# Reading a minibinder's interface with a phytocyanin domain

The starting design is an 86-residue minibinder whose three helices lie against a phytocyanin domain-containing protein from Malvoideae. All structures and binding effects here are computed, not measured.

Target sequence: MKLAVKVESSSSSSSTGKPSTTSPSTTTTTKIPDSSSSWSLSPRLEATVFTVGESSGWVVGVDYDAWAKSKNFKLGDLLVFDYSSAYAIDEVFENDYNTCNIDHPISSDNSGSTVISLLNAGPHYFICGTPGYCAQGMKFIANVTA

Starting binder: QSEMEKLFKYFYKKLIKKLPKSEQKKILKKQLKQLKKRIKQQKKLKKKLKKSKDKKSKKKVKYLKQRIKYLELMYDYFKKALKKLN

The predicted pose of the binder on its target:
Amino acid sequence: MKLAVKVESSSSSSSTGKPSTTSPSTTTTTKIPDSSSSWSLSPRLEATVFTVGESSGWVVGVDYDAWAKSKNFKLGDLLVFDYSSAYAIDEVFENDYNTCNIDHPISSDNSGSTVISLLNAGPHYFICGTPGYCAQGMKFIANVTA
Amino acid sequence: QSEMEKLFKYFYKKLIKKLPKSEQKKILKKQLKQLKKRIKQQKKLKKKLKKSKDKKSKKKVKYLKQRIKYLELMYDYFKKALKKLN
């Protein structure tokens, strides 16, 4: 089963026609009515879906550090991992990330299709839980801001 | 009722609710299964770390408590959403 959602690429609208920028300037504009506290108007209520590794998915050989550094991860954003049964996706504490220790993951999944919600601010450390691949660079940090 | 519940509503509304009901049910069931597994894994790790009592383990336990709380809220929200589809 695939999520039907394609990342609205960063070039959401717009890439071509109106690259308004960024989270495009429109999000900046919509902060004006904060006193209304309408639930549907707050930019903090939007979630971005990140497909980890883009078209490559979760596989050995991709530069995930470079991929992750190009992103702004916020609370509530989603990470989507698509991968073959050869791999697993683990979240770990910092020391295990640095040492590629797969013995004590915070969570682990090997179903081939994993969606993780980023529910806590701060760094989140992801590695491949299959032996050997974390040391080959199959890992990244998502730094999540509120 | 937390601010995190607003994010769960956004996830549901943006990504799931627009789909046909049969697909919504399939996705919600999958998400509930993955959430239940994550909650179980994190509770098991928390219990193991509580035995250690050193300063680093205590910080990890506190962090896991918060994570589990948020995952349980998400689980409850998605479980209610699935029930409404039935």

Helix 1 rests on a largely hydrophobic patch that includes the target's Leu45, Leu78 and Leu119. Helix 2 runs along target residues Ile106 to Ile116, making several hydrogen bonds, while helix 3 meets the target's Glu91, Phe93 and Asn120. Each mutant is compared with the reference, the best design so far.

## 1. L7F and F11I

Would these helix 1 mutations be worth keeping?

Result: Yes, predicted binding improves, and this mutant becomes the reference. Phe7 keeps leucine's contacts with the target's Leu45 and Gly76 and adds Trp39 and Glu46. Ile11 only grazes target Leu78, where phenylalanine rested. Moving the bulk along the helix may suit this patch, but the binder also repositions, and neither mutation is isolated.

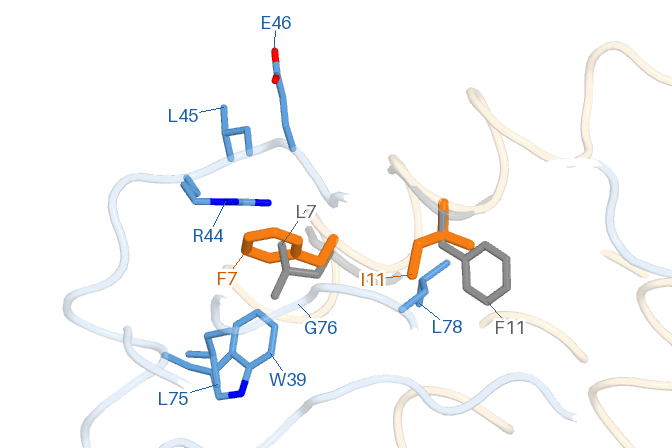
L7F and F11I near target Trp39, Leu45 and Leu78, with the old binder laid onto the new pose: old side chains gray, new ones orange, target residues blue. Each close-up shows one of several predicted models, with close polar atoms joined by dashes; the text goes by what most predictions agree on, which may be fewer bonds.

## 2. Q41F and L45M

Are these mutations likely to reinforce the interaction?

Result: No, it is predicted to be severely undermined. Both new side chains meet target Ile106, but Phe41 cannot make glutamine's hydrogen bond to the Ser108 backbone. The binder shifts and loses two hydrogen bonds to target Ser113, suggesting that this stretch needs polar partners.

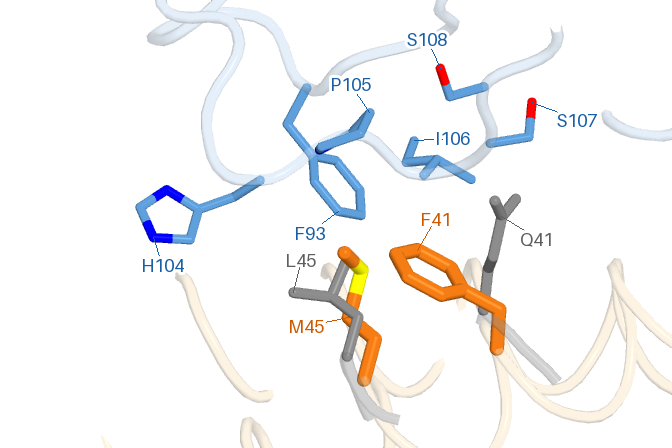
Q41F and L45M beside target Ile106, Ser107 and Ser108.

## 3. Q42R and K48Q

How do these mutations affect affinity?

Result: Predicted affinity falls sharply. Arg42 stays against target Ile106 and gains a salt bridge with Glu91, while Gln48 loses lysine's hydrogen bond to target His104. That trade hardly explains so large a drop.

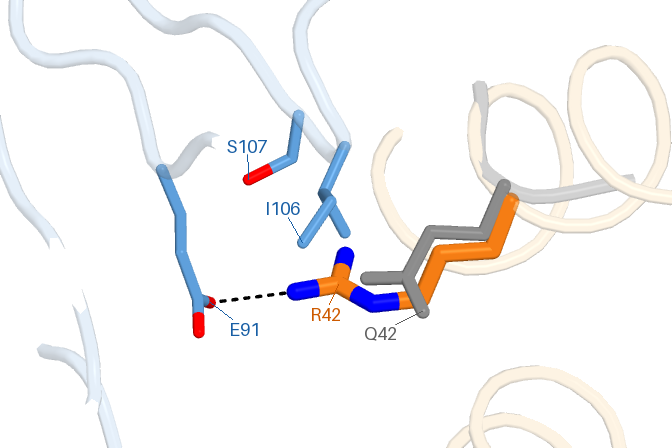
Q42R with target Glu91 and Ile106.

## 4. Y10K and Q34L

Do these mutations push affinity up or down?

Result: Down, in the prediction. Tyr10 covered the target's Leu45, Glu46 and Ala47, whereas lysine just brushes Leu45. Leu34 meets target Asp109 and Thr114 but gives up the hydrogen bond to the Ser113 backbone. Either loss could matter.

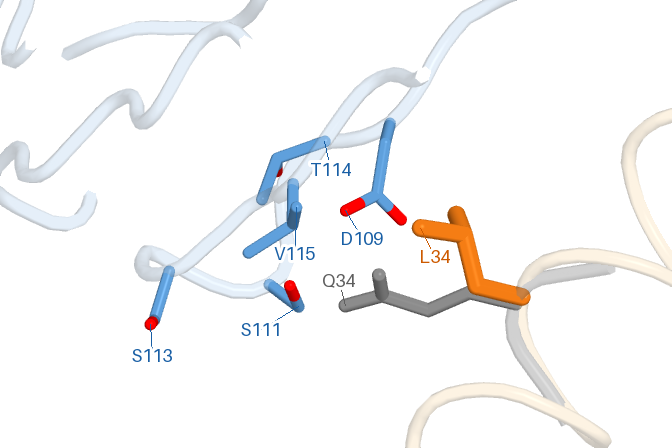
Q34L among target Asp109, Ser113 and Thr114.

## 5. L15Q and R67L

What would you anticipate from this pair?

Result: A steep decline in predicted binding. Gln15 puts a polar group against the target's hydrophobic Val5, and Leu67 trades the salt bridge with target Glu91 for contact with Leu119. Hydrogen bonds to target Ser113 and Val115 also vanish as the binder moves.

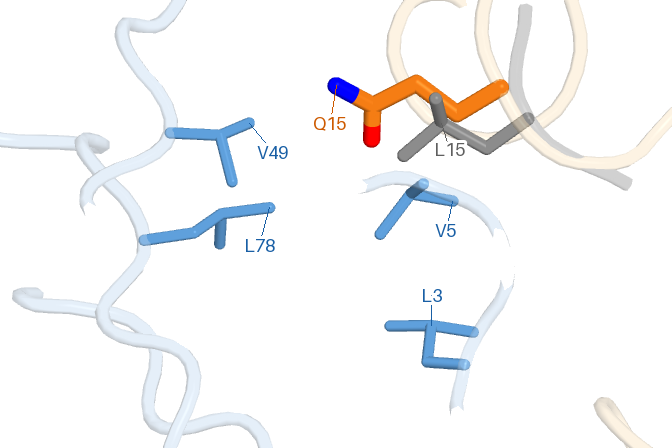
L15Q near target Val5, Val49 and Leu78.

## 6. K6Y and Q42M

Verdict on these two?

Result: Neutral for predicted binding, so the reference stays. Tyr6 sits more fully against target Leu45 than lysine did, and Met42 keeps glutamine's contact with Ile106. The binder's Gln34 gains hydrogen bonds to target Asp109 and Ser111, without evident benefit.

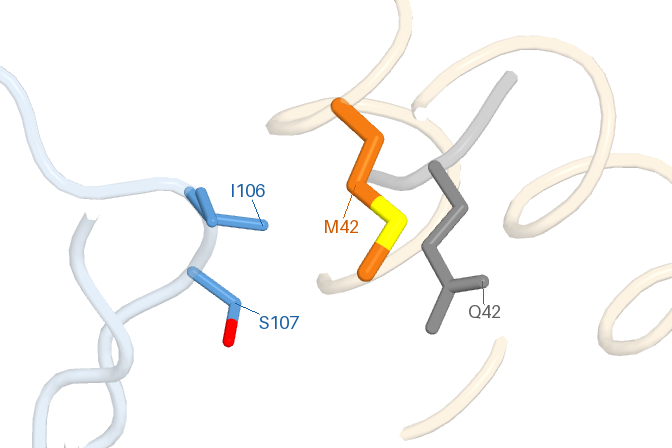
Q42M beside target Ile106 and Ser107.

## 7. F7L and Y63K

Would adopting these mutations help binding?

Result: Not especially; predicted binding barely changes. Leu7 retains only Gly76 among the ring's target partners, and Lys63 largely withdraws from target Phe93. Neither aromatic ring seems essential, so Phe7 may not explain the first mutant's gain alone.

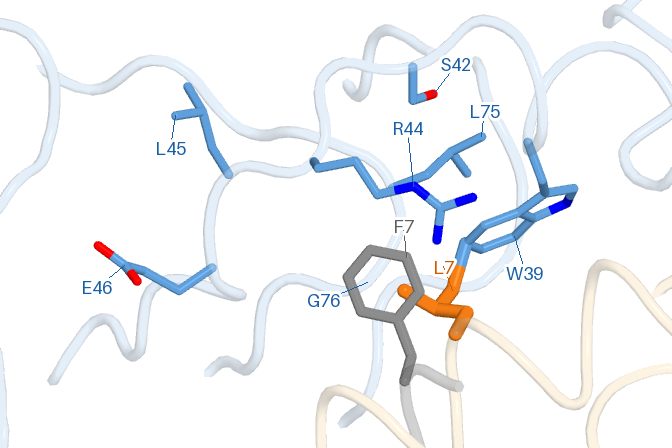
F7L near target Trp39, Leu45 and Gly76.

## 8. K26L and R38S

Is this pair likely to strengthen the interaction?

Result: No, the prediction leaves it about as it was. Leu26 loses lysine's faint contact with target Met1. The short Ser38 gives up arginine's hydrogen bond to the target's Val115 backbone and just reaches Ser107, so that bond appears dispensable.

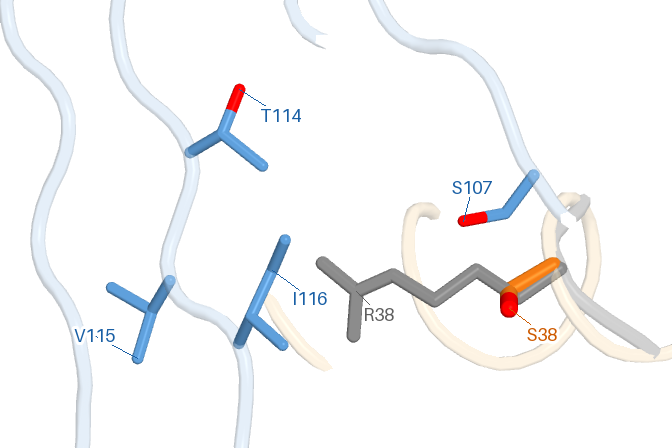
R38S near target Ser107 and Val115.

## 9. E3S and L64F

What is the effect of these mutations on affinity?

Result: Nothing discernible in the prediction. Ser3, like glutamate, skims the target's Trp39 and Ser40. Phe64 adds target Ile106 to leucine's contact with Phe93, but the binder's Tyr63 loses Phe93, perhaps cancelling the gain.

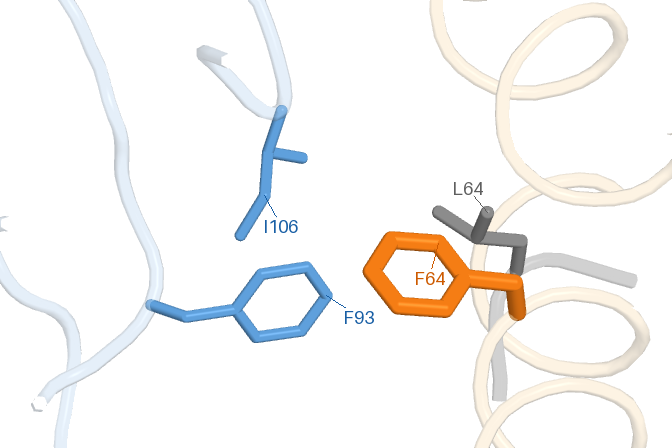
L64F with target Phe93 and Ile106.

## 10. L15V and Y70M

Which way do these mutations move affinity?

Result: Predicted affinity goes down. The shorter Val15 loosens the contact with target Val5. Met70 keeps target Leu119 but loses tyrosine's contact with Asn120 and its hydrogen bond to the Ser35 backbone. Both sites may need the original reach.

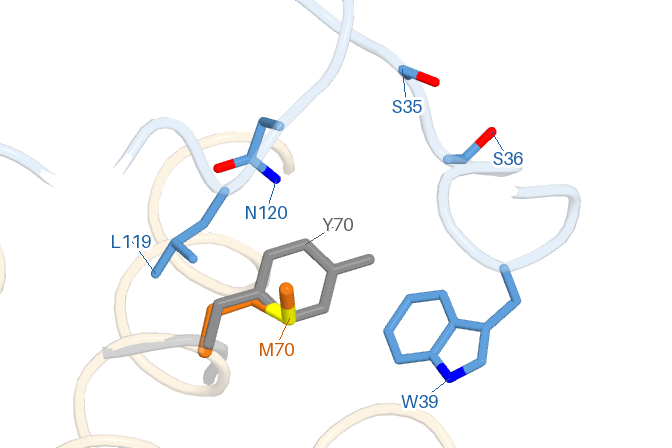
Y70M near target Ser35, Leu119 and Asn120.

## 11. L15I and K37F

If you tried this pair, what would you expect?

Result: A decline in computed binding. Ile15 still meets target Val5, but Phe37 forfeits lysine's salt bridge with target Asp109 and hydrogen bond to the Ser108 backbone. A ring can replace neither, though the leucine substitution may contribute too.

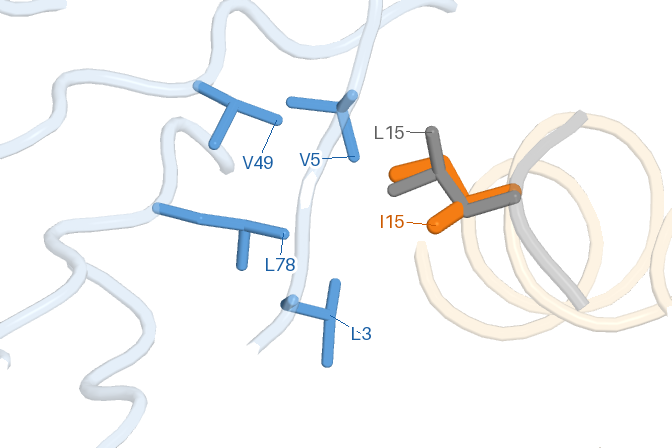
L15I near target Val5, Val49 and Leu78.

## 12. F8R and L19K

And the verdict on these mutations?

Result: Strongly detrimental to predicted binding. Arg8 loses phenylalanine's light contact with target Leu119, and loop position 19 has no lasting target contact either way. The interface explains little; the new charges may disturb the binder's own hydrophobic packing.

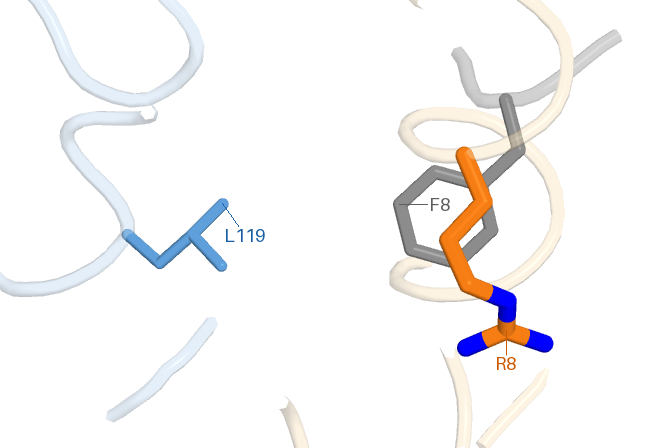
F8R near target Leu119.

## 13. K6R and R38M

Are these worth keeping for binding purposes?

Result: Not especially; computed binding is about the same. Arg6 settles more closely against target Leu45. Met38 exchanges the hydrogen bond to target Val115 for hydrophobic contact with Ile116, again suggesting that arginine is optional here.

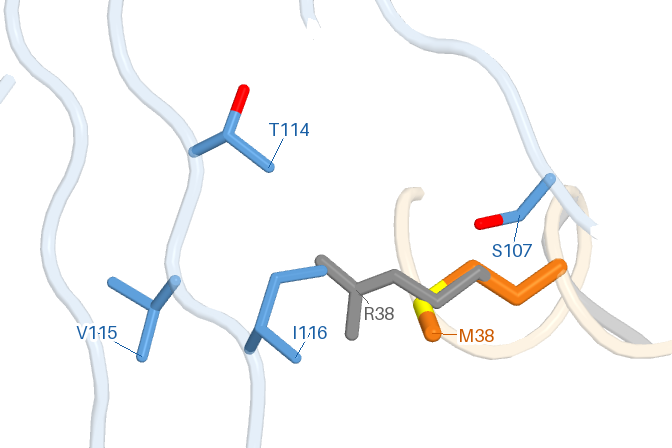
R38M beside target Val115 and Ile116.

## 14. F8H and R38M

Is the interaction likely to be reinforced by this combination?

Result: No, it is predicted to weaken. His8 loses touch with target Leu119, and Met38, lacking the Val115 hydrogen bond, only skims target Ser107 and Ile116. Since R38M was tolerated alongside K6R, the more polar residue at position 8 is the likelier cause.

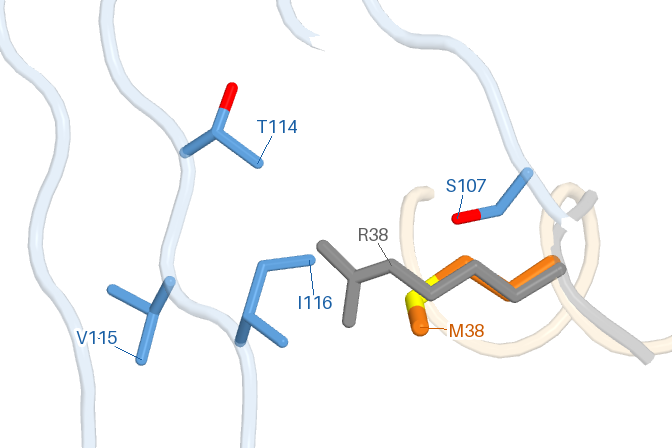
R38M near target Ser107 and Ile116.

## 15. Y10W and R38L

How does affinity respond to these mutations?

Result: Predicted affinity decreases greatly. Despite its size, Trp10 keeps only Ala47 of tyrosine's target partners. Leu38 swaps the bond to target Val115 for contact with Ser107, and the binder's Gln34 loses its bond to Ser113. Position 38 has tolerated other changes, so suspicion leans toward tryptophan.

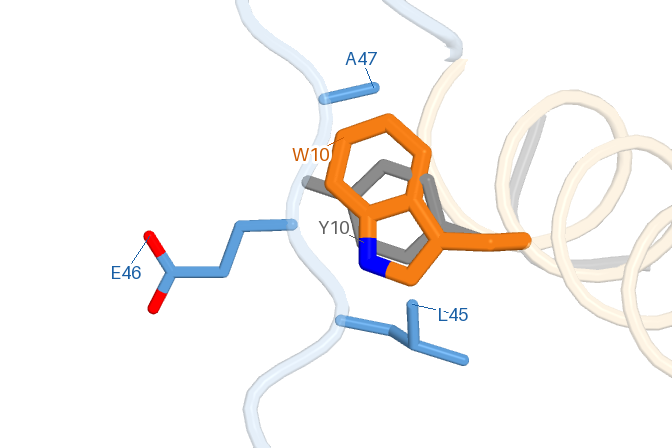
Y10W beside target Leu45, Glu46 and Ala47.

## 16. K6L and Y63R

Does this pair send affinity up or down?

Result: Down, according to the model. Leu6 gains closer contact with target Leu45. Arg63 leaves target Phe93 for Asn120 and a hydrogen bond to the Pro123 backbone. The binder shifts, its Met4 losing target Trp39, but the contacts give no clear cause.

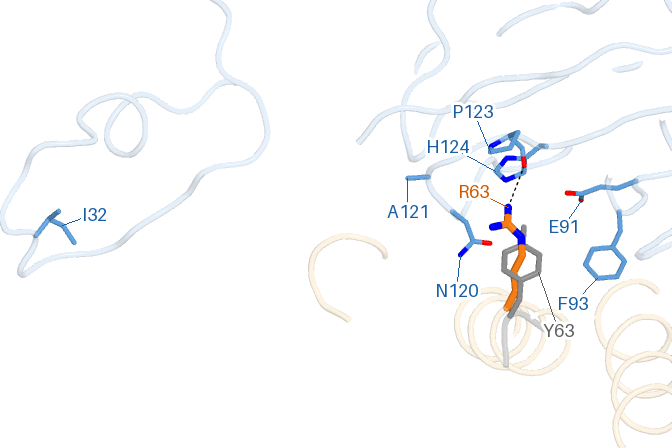
Y63R among target Phe93, Asn120 and Pro123.

## 17. L15P and R67A

What outcome would you anticipate here?

Result: A large decline in predicted binding. Pro15 still meets target Val5, but proline tends to disrupt helices. Ala67 loses the salt bridge to target Glu91 and only brushes Asn120. Both Arg67 replacements came with Leu15 changes, so their costs cannot be separated.

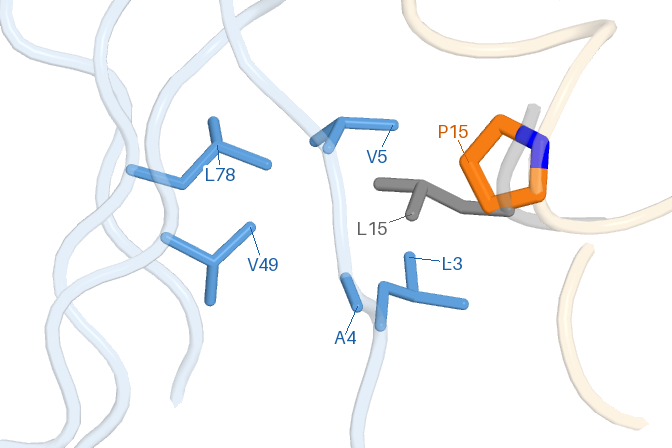
L15P near target Val5, Val49 and Leu78.

## 18. K14A and K60R

Verdict on this pair?

Result: Beneficial for predicted binding, and this mutant becomes the reference. Lys14 had no lasting target contact, while alanine lightly touches the target's Glu46, Ala47, Val49 and Leu78. Arg60 keeps target Phe93 and adds a hydrogen bond to Asn95. A closer fit of helix 1, the new bond, or both could be responsible.

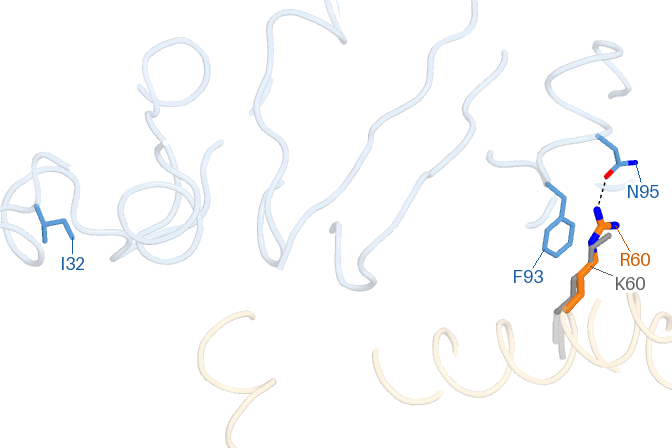
K60R with target Phe93 and Asn95.

## What this target wants

The best design overall carries L7F, F11I, K14A and K60R. It is predicted to bind better than the start, and its modelled interface is confident.

Final binder: QSEMEKFFKYIYKALIKKLPKSEQKKILKKQLKQLKKRIKQQKKLKKKLKKSKDKKSKKRVKYLKQRIKYLELMYDYFKKALKKLN

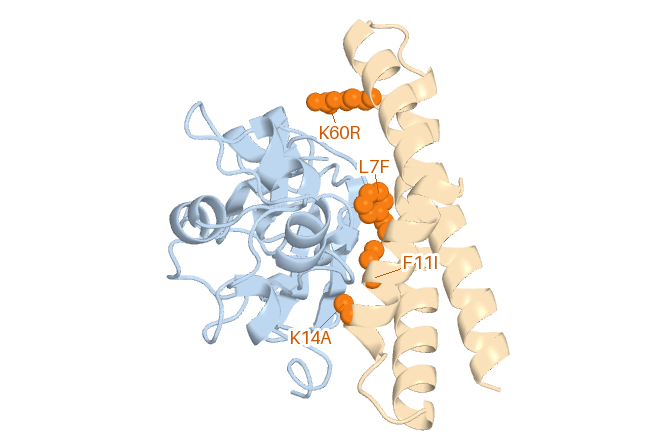
The final complex, with the target pale blue, the binder pale orange and side chains that differ from the start as orange spheres.

Because mutations came in pairs, single-position preferences remain inferences. On helix 1, the predictions favor hydrophobic residues at 7, 8 and 11 against the target's Gly76, Leu119 and Leu78, with Tyr10 covering target Arg44 to Ala47. A small residue suits position 14, and every mutant replacing Leu15 fared worse.

On helix 2, they favor polar partners: Lys30 and Gln34 for target Ser113, Lys37 and Gln41 for Ser108 and Asp109, and Lys48 for His104. Position 38 is more forgiving. On helix 3, they favor Arg60 by target Phe93 and Asn95, a hydrophobic residue at 64, Arg67 opposite Glu91, and Tyr70 against Leu119 and Asn120.

The predictions argue against polar residues at position 8, hydrophobic replacements at 34, 37 and 41, and assuming that a larger side chain or an extra salt bridge will improve the fit.